# Antibody Fv substitutions against a bacterial polymer-forming cytoskeletal protein

The target was a bacterial polymer-forming cytoskeletal protein: MAAPEDATESKIGKGSKISGKLNFRGPVKIEGEADGEISGEDVLIANGAVVSARISATRVTIAGVFSGEVTARERVELLATARAQCTISTPSLVLNEGATFDGDCRMPRSKIAA

Starting Fv, with heavy (HC) and light (LC) chains each numbered sequentially: VH: QVQLQESGPGLVKPSETLSLTCTVSGFSVSLHGLHWVRQAPGKGLEWLGVILLSGSTHYNTPFTSRLTISVDTSKNQFSLKLSSVTAADTAVYYCARRWIMAFDHWGQGTLVTVSS VL: EIVLTQSPDFQSVTPKEKVTITCRASQSVYYGFHWYQQKPDQSPKLLIKHISTLESGIPSRFSGSGSGTDFTLTINSLEAEDAATYYCQQNGIYSWTFGQGTKLEIK

Here is the predicted structure of the unmutated complex.
């Protein structure tokens, strides 16, 4: 084993088309087309990607086209190139200038000192 | 090679349950959202409902009380049941696969006539 | 529910002419907008997905455009094989609706 494979970024490259229930143990960058269910830690939907999925991850970053549902335990960020129509559940949502978002966002209540 | 094929009785009596099966090849029913669409003779397309990978179903509002969509992964099939049919349910029924929001593959369709 | 209204319902056209079919949505539609072709006694066939992306194997004379509530399918040089009924379709989250259809016939 050259480098620890657990630290290696997974990649679904341009031109790739994949469907089903996809589970990633480490960071994943999606540059192609994906449909189905995606589970992971850090999920990046790159500019040029088109994804229609139910995503469950720790952190999700969207720079491409996305439709579906996102549950992120820590954060969802839509970069300036993002075009998203989805339902989002996350404690932290960041919308960068230029991003398009159409849908609902629920933000689970964090513990608050009264 | 992706193929979808509807099957079931072509004639159903009023008040009974219409039951159809879509058999697929070239992909697994566990990998895509799977839809039913119908078309009454001489009319347009009408979306009926979907079963998602999670097993959750969503039905077009007029059908919520009568429609059941289910999947059998062991047979690579998904099914439609529409209860309490009337002549208004006479149509060609299509199963369809969703890929990235669009219906990229359709079955050939099967005509179901509701008549006494 | 989003209602899609196509125009015209029917058009008789001459080969080689440019044909334009419109679809108006009752509310804004974003990515989930598509066009299908249905020939007599056949299943619908996906032509254009995501407003303007041609499906693999579809001739380049077909194009799609639009945004918001107004969408257009264009056939730049009509061929006899293009005689069919054309449907627009939108999908939101868990809601799919079709336009009523536009039938094209060749003169």
């Amino acid at each position: 084993m050259a480098a620890p494979e657990d630290a290696t970024e997974s990649k679904i490259g341009k031109g790739s088309k994949i469907s089903g229930k996809l589970n990633f143990r480490g960071p994943v960058k999606i540059e192609g087309e994906a449909d189905g269910e995606i589970s992971g830690e850090d999920v990046l939907i790159a500019n040029g990607a088109v994804v229609s999925a139910r995503i469950s991850a720790t952190r999700v970053t969207i720079a491409g086209v996305f439709s579906g549902e996102v549950t992120a335990r820590e954060r969802v960020e839509l970069l300036a190139t993002a075009r998203a129509q989805c339902t989002i559940s996350t404690p932290s949502l960041v919308l960068n200038e230029g991003a398009t978002f159409d849908g609902d966002c629920r933000m689970p209540r964090s513990k608050i000192a009264a | 090679q992706v193929q979808l094929q509807e099957s079931g009785p072509g004639l159903v009596k009023p008040s009974e349950t219409l039951s159809l099966t879509c058999t697929v090849s070239g992909f697994s029913v566990s990998l895509h959202g799977l839809h039913w669409v119908r078309q009454a003779p001489g009319k347009g397309l009408e979306w009926l409902g979907v079963i998602l990978l999670s097993g959750s179903t969503h039905y077009n509002t007029p059908f919520t009380s009568r429609l059941t969509i289910s999947v059998d992964t062991s047979k690579n099939q998904f099914s439609l049941k529409l209860s309490s049919v009337t002549a208004a349910d006479t149509a060609v029924y299509y199963c369809a696969r969703r890929w990235i929001m669009a219906f990229d593959h359709w079955g050939q369709g099967t005509l179901v006539t509701v008549s006494s | 529910e989003i209602v899609l209204t196509q125009s015209p319902d029917f058009q008789s056209v001459t080969p080689k002419e440019k044909v334009t079919i419109t679809c108006r949505a009752s509310q804004s539609v974003y990515y989930g907008f598509h066009w299908y072709q249905q020939k007599p006694d056949q299943s619908p066939k996906l032509l254009i997905k995501h407003i303007s992306t041609l499906e693999s194997g579809i001739p380049s004379r077909f194009s799609g455009s639009g945004s918001g509530t107004d969408f257009t399918l264009t056939i730049n040089s009509l061929e006899a094989e293009d005689a069919a009924t054309y449907y627009c379709q939108q999908n939101g989250i868990y809601s799919w609706t079709f336009g009523q259809g536009t039938k094209l016939e060749i003169k």

Every structure and binding outcome here came from prediction, not measurement.

## Step 1: HC Leu31Ile + HC Ser54Gly

Predicted affinity fell with HC Leu31Ile + HC Ser54Gly. In CDR-H1, Leu31 had rested against target Ser19 and Gly20, while Ser54 in CDR-H2 had made a backbone hydrogen bond to target Glu37. Altered branching or a floppier loop may have disturbed these contacts, but the variant could not be placed reliably.

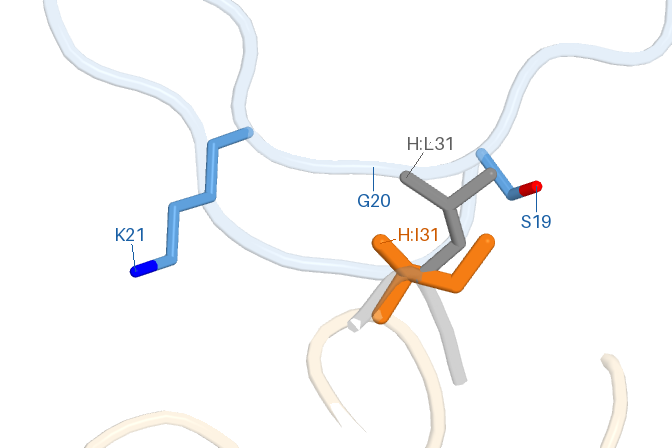
HC Leu31Ile, with the old side chain gray, the new one orange, and target Ser19, Gly20 and Lys21 blue. Each close-up shows one of several predicted models, with close polar atoms joined by dashes; the text counts only contacts that most of the models share.

## Step 2: LC Tyr31Thr + LC Asn91Leu

According to the prediction, LC Tyr31Thr + LC Asn91Leu made the binder worse at holding the target. Tyr31 in CDR-L1 had covered target Val65, and Asn91 in CDR-L3 had grazed target Gln85. The new pose was uncertain, though threonine plausibly lacked the ring's reach.

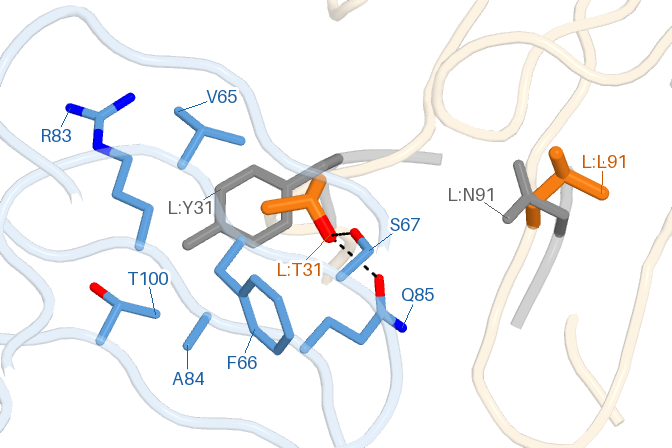
LC Tyr31Thr + LC Asn91Leu near target Val65 and Gln85.

## Step 3: LC His50Met + LC Ile93His

On this prediction, LC His50Met + LC Ile93His would make binding weaker. His50 in CDR-L2 had only brushed target Val50, whereas Ile93 in CDR-L3 had sat against target Cys86. A polar ring may have suited that cysteine less, although no dependable model emerged.

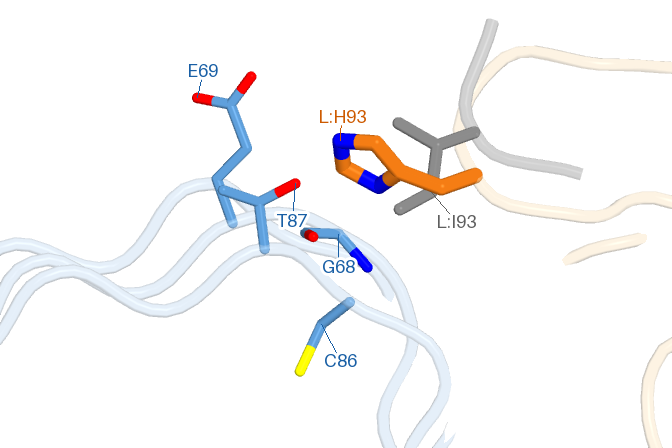
LC Ile93His near target Gly68 and Cys86.

## Step 4: HC Ile100Trp + LC Tyr30Thr

The binder received HC Ile100Trp + LC Tyr30Thr, and predicted binding declined sharply. Ile100 in CDR-H3 had nestled among target Ala34, Asp35 and Val50, with a backbone hydrogen bond to Asp35. Tyr30 in CDR-L1 had touched target Thr100. The variant's placement was unresolved, but tryptophan may have been too bulky.

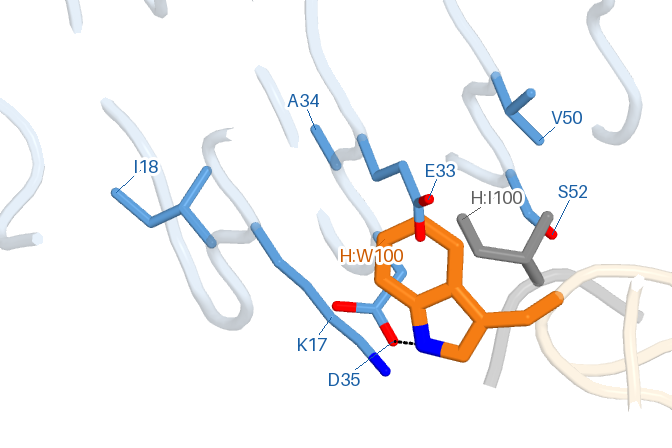
HC Ile100Trp near target Ala34, Asp35 and Val50.

## Step 5: LC Tyr31Leu + LC Gly92Leu

The thing to know about LC Tyr31Leu + LC Gly92Leu is that it greatly weakened the modelled interaction, leaving no trustworthy pose. It removed the ring beside target Val65 and added bulk where Gly92 in CDR-L3 had skimmed target Gln85. Either could have been responsible.

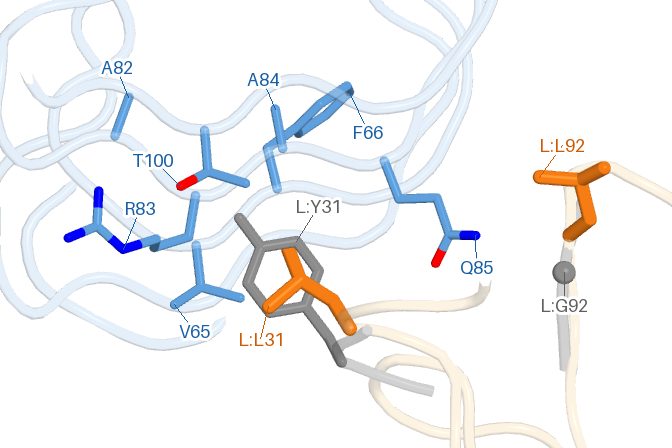
LC Tyr31Leu + LC Gly92Leu near target Val65 and Gln85.

## Step 6: HC Ser54Lys + HC Trp99Glu

With HC Ser54Lys + HC Trp99Glu, predicted affinity was badly compromised and the pose became uncertain. Trp99 in CDR-H3 had spanned target Lys17, Ile18, Ser19, Glu33 and Asp35. Glutamate likely sacrificed that coverage while bringing negative charge near two acids. The new lysine may also have disturbed the bond to target Glu37.

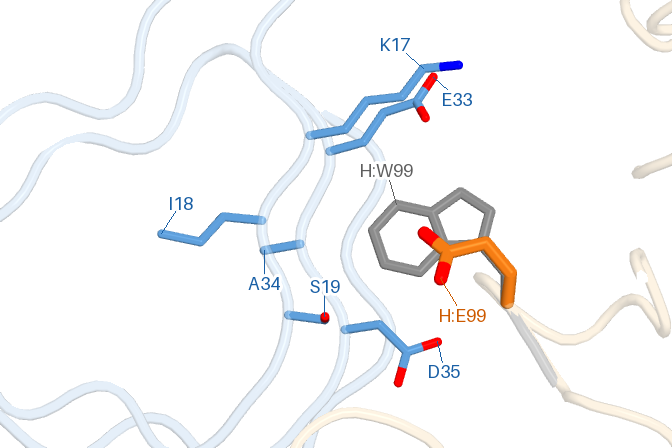
HC Trp99Glu, laid onto the earlier design's pose, near target Lys17, Glu33 and Asp35.

## Step 7: HC Ile100Ser + LC Tyr30Asp

HC Ile100Ser + LC Tyr30Asp was predicted to make the binder far worse at holding the target. No convincing complex emerged. Both replacements were smaller and more polar, so they probably gave up packing around target Val50 and Thr100.

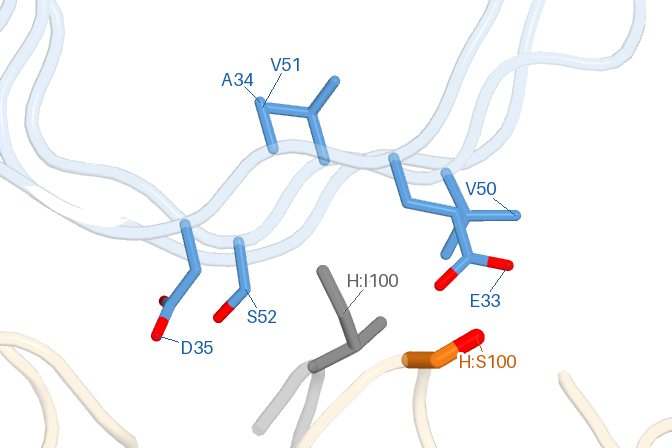
HC Ile100Ser near target Ala34, Asp35 and Val50.

## Step 8: LC Tyr30Phe

As modelled, LC Tyr30Phe would make binding stronger. Without its hydroxyl, the ring left target Thr100 for Val65, Arg83, Ala84 and Gln85, perhaps because it was easier to bury. LC Ile93 also gained target Gly68, while HC Leu31 lost target Ser19. This replaced the start as the best design so far.

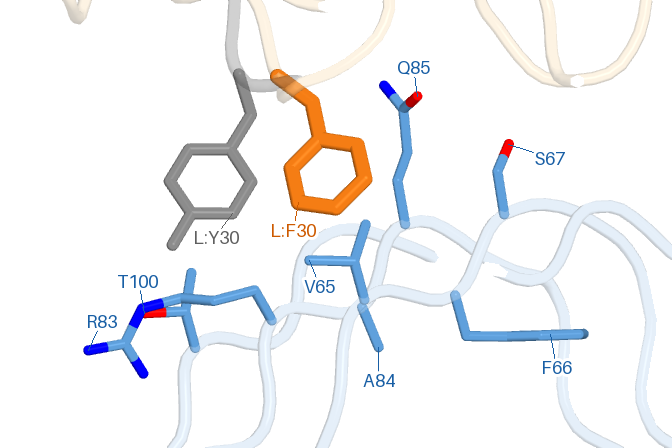
LC Tyr30Phe near target Val65, Arg83, Ala84, Gln85 and Thr100.

## Step 9: HC Ile100Val + LC Ile93Val

Next came HC Ile100Val + LC Ile93Val, and computed binding declined. HC Val100 kept target Val50 and the backbone bond to Asp35, but no longer packed against Glu33, Ala34 or Asp35. LC Val93 retained target Gly68, Gln85 and Cys86, and LC Phe30 traded target Arg83 for Thr100. The shorter HC side chain therefore seemed the likelier cause.

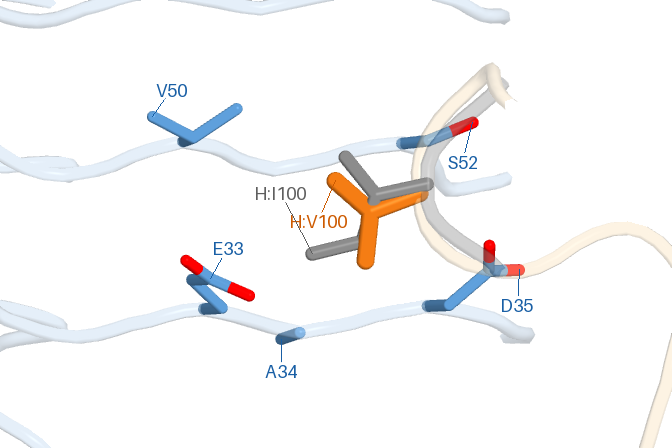
HC Ile100Val near target Glu33, Ala34, Asp35 and Val50.

## Step 10: LC Ile93Tyr

LC Ile93Tyr alone greatly weakened the predicted interaction. Isoleucine had fitted against target Gly68, Gln85 and Cys86, whereas the tyrosine variant could not be confidently positioned. That suggested too little room for a ring, consistent with the earlier histidine.

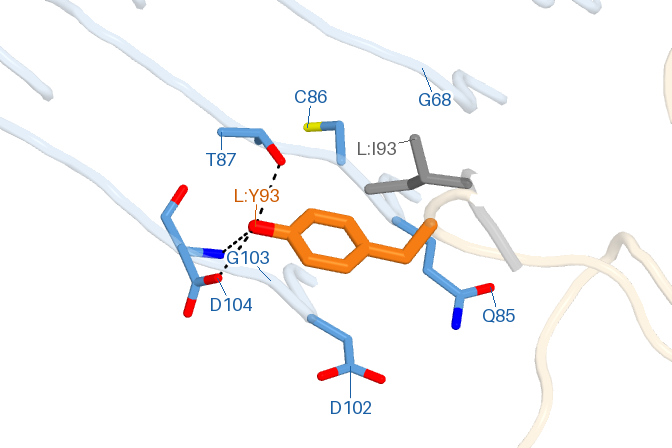
LC Ile93Tyr near target Gly68, Gln85 and Cys86.

## Step 11: HC Leu31Asn + HC His32Tyr

With HC Leu31Asn + HC His32Tyr, predicted affinity improved. HC Asn31 preserved the packing and backbone pairing with target Gly20 and added a backbone hydrogen bond to target Ser19. Next door, tyrosine packed against that serine in place of histidine's hydrogen bond. This arrangement may have better suited the small, polar stretch of strand. Both substitutions joined the best design so far.

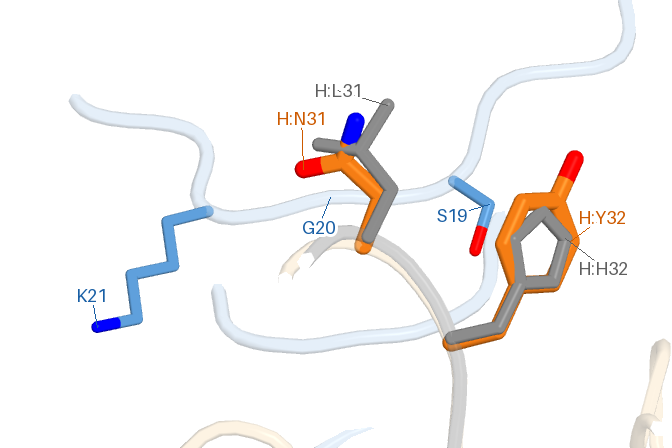
HC Leu31Asn + HC His32Tyr near target Ser19 and Gly20.

## Step 12: LC Phe30Val + LC Gly92Thr

LC Phe30Val + LC Gly92Thr left the binder with a poorer predicted hold. LC Phe30 had by now shifted onto target Thr100 and Asp102, and valine instead met Arg83, Gln85 and Thr100. LC Thr92, like glycine, scarcely reached target Gln85. These contacts did not clearly explain the decline.

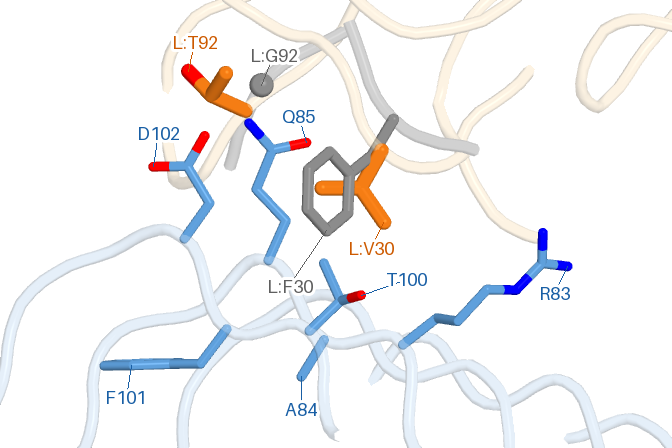
LC Phe30Val + LC Gly92Thr near target Arg83, Gln85, Thr100 and Asp102.

## Step 13: HC Ser54Ile + LC Phe30Ile

On this prediction, HC Ser54Ile + LC Phe30Ile would make binding much weaker. Branching at HC 54 may have hindered the backbone bond to target Glu37, while LC 30 lost its aromatic face. Without a reliable structure, both explanations stayed tentative.

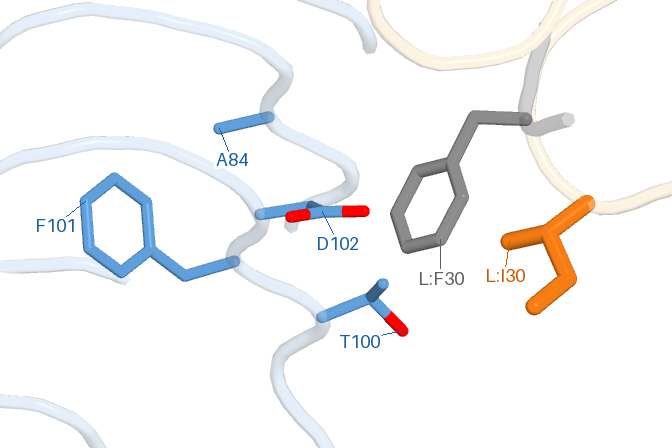
LC Phe30Ile near target Thr100 and Asp102.

## Step 14: HC Trp99Gln + LC Gly92Thr

The change was HC Trp99Gln + LC Gly92Thr, and the outcome was a steep drop in predicted binding, with no settled pose. Glutamine is neutral, hinting that losing the indole across target Lys17 to Ser19 mattered even without charge repulsion. LC Thr92 may have contributed too.

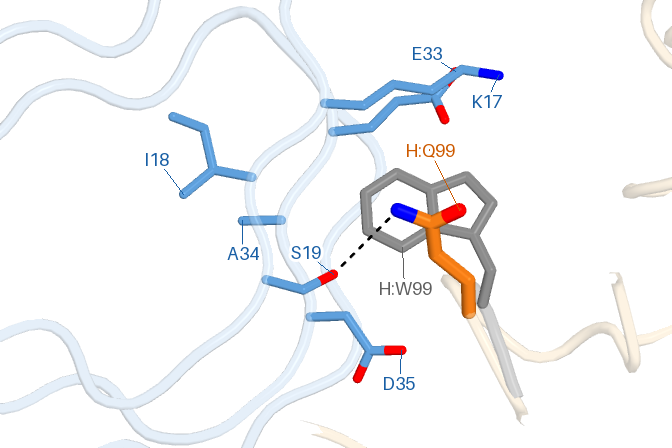
HC Trp99Gln near target Lys17, Ile18 and Ser19.

## Step 15: LC Tyr31Ile + LC Ile93Asp

LC Tyr31Ile + LC Ile93Asp severely weakened the computed interaction. LC Ile31 kept target Val65 but lost Val50, which tyrosine had also reached. LC Asp93 made no lasting contact where isoleucine had met target Gly68, Gln85 and Cys86, plausibly because a carboxylate is costly to bury.

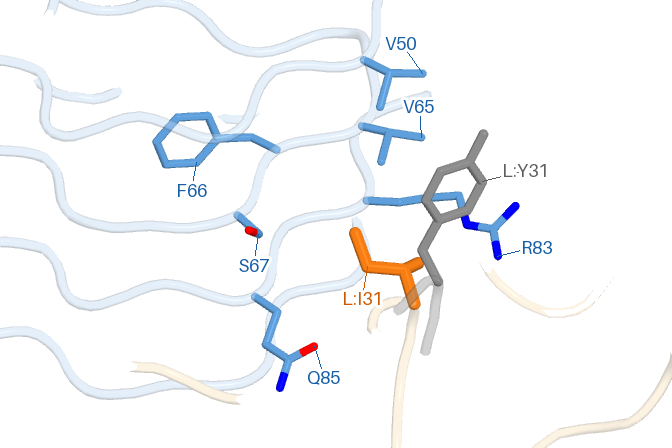
LC Tyr31Ile near target Val50 and Val65.

## Step 16: HC Arg98Lys + HC Ile100Trp

For HC Arg98Lys + HC Ile100Trp, expected affinity was far lower, and the complex was poorly defined. Arg98 in CDR-H3 had formed a salt bridge with target Asp35, whose geometry lysine might not reproduce. Tryptophan may again have crowded target Glu33 and Val50.

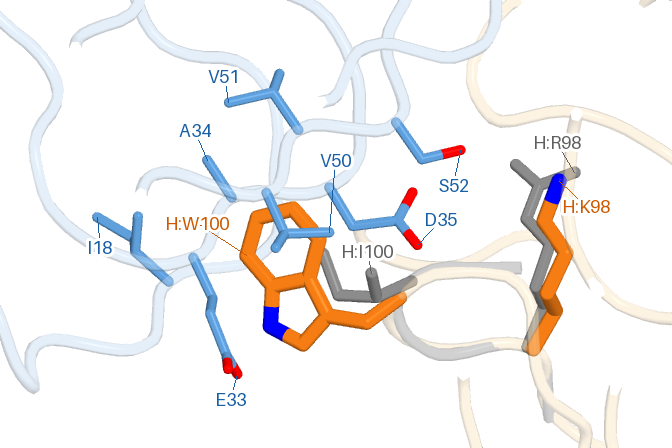
HC Arg98Lys + HC Ile100Trp, laid onto the earlier design's pose, near target Glu33, Asp35 and Val50.

## Step 17: HC Leu52Asp + HC Ser56Asp

According to the prediction, HC Leu52Asp + HC Ser56Asp made the binder better at holding the target. Neither CDR-H2 position had made steady contact before. Now HC Asp56 formed a salt bridge with target Arg54, which also gained a hydrogen bond to HC Ser54. HC Asp52 remained unengaged, and LC Ile93 lost target Gly68. Charge pairing was the likeliest benefit, though the substitutions were not tested separately. Both were kept.

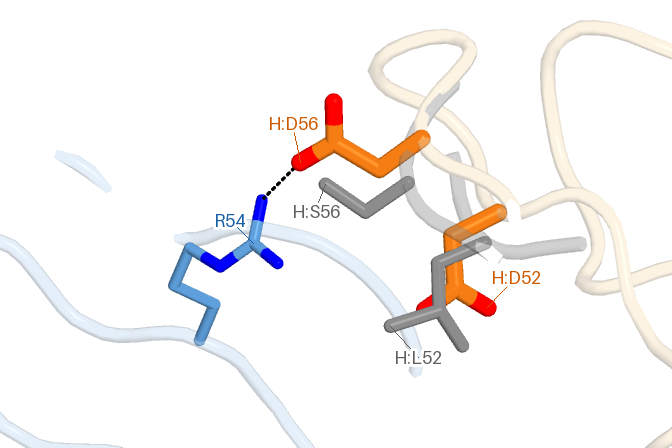
HC Leu52Asp + HC Ser56Asp with target Arg54.

## LC Tyr30Phe + HC Leu31Asn + HC His32Tyr + HC Leu52Asp + HC Ser56Asp

This combination was the best overall, with a confidently modelled interface and far better predicted binding than the start: VH: QVQLQESGPGLVKPSETLSLTCTVSGFSVSNYGLHWVRQAPGKGLEWLGVIDLSGDTHYNTPFTSRLTISVDTSKNQFSLKLSSVTAADTAVYYCARRWIMAFDHWGQGTLVTVSS VL: EIVLTQSPDFQSVTPKEKVTITCRASQSVFYGFHWYQQKPDQSPKLLIKHISTLESGIPSRFSGSGSGTDFTLTINSLEAEDAATYYCQQNGIYSWTFGQGTKLEIK

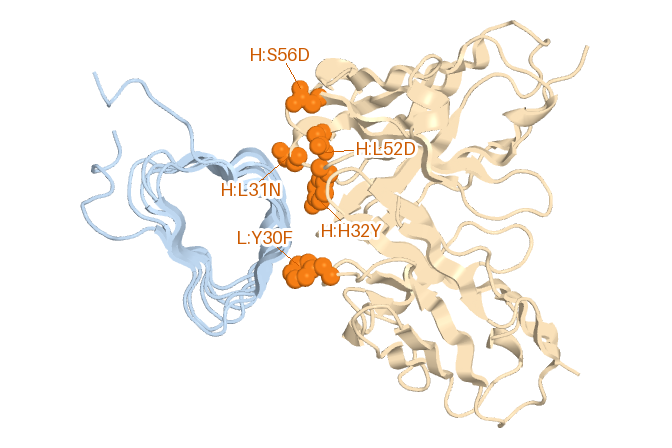
The whole final complex, with the target pale blue, the binder pale orange, and side chains differing from the start as orange spheres.

## What the target wanted

The predictions favored a CDR-H3 built around target Asp35: HC Arg98 for the salt bridge, Trp99 for broad coverage, and Ile100 for a medium-sized hydrophobic fit. On the LC, they favored phenylalanine at 30, although its partners shifted between models, tyrosine at 31 over target Val50 and Val65, and isoleucine at 93 against target Cys86.

Elsewhere, they favored HC Asn31 with Tyr32 along target Ser19 and Gly20, and a small HC Ser54 with acidic Asp56 facing target Arg54, accompanied by HC Asp52. HC Leu53, HC Met101 and LC Tyr94 also made contacts but were never varied.

The clearest thing to avoid was tyrosine at LC 93. Paired substitutions also argued against polar residues there, replacing HC Trp99 or Ser54, resizing HC Ile100, removing the rings at LC 30 and 31, and enlarging LC Gly92.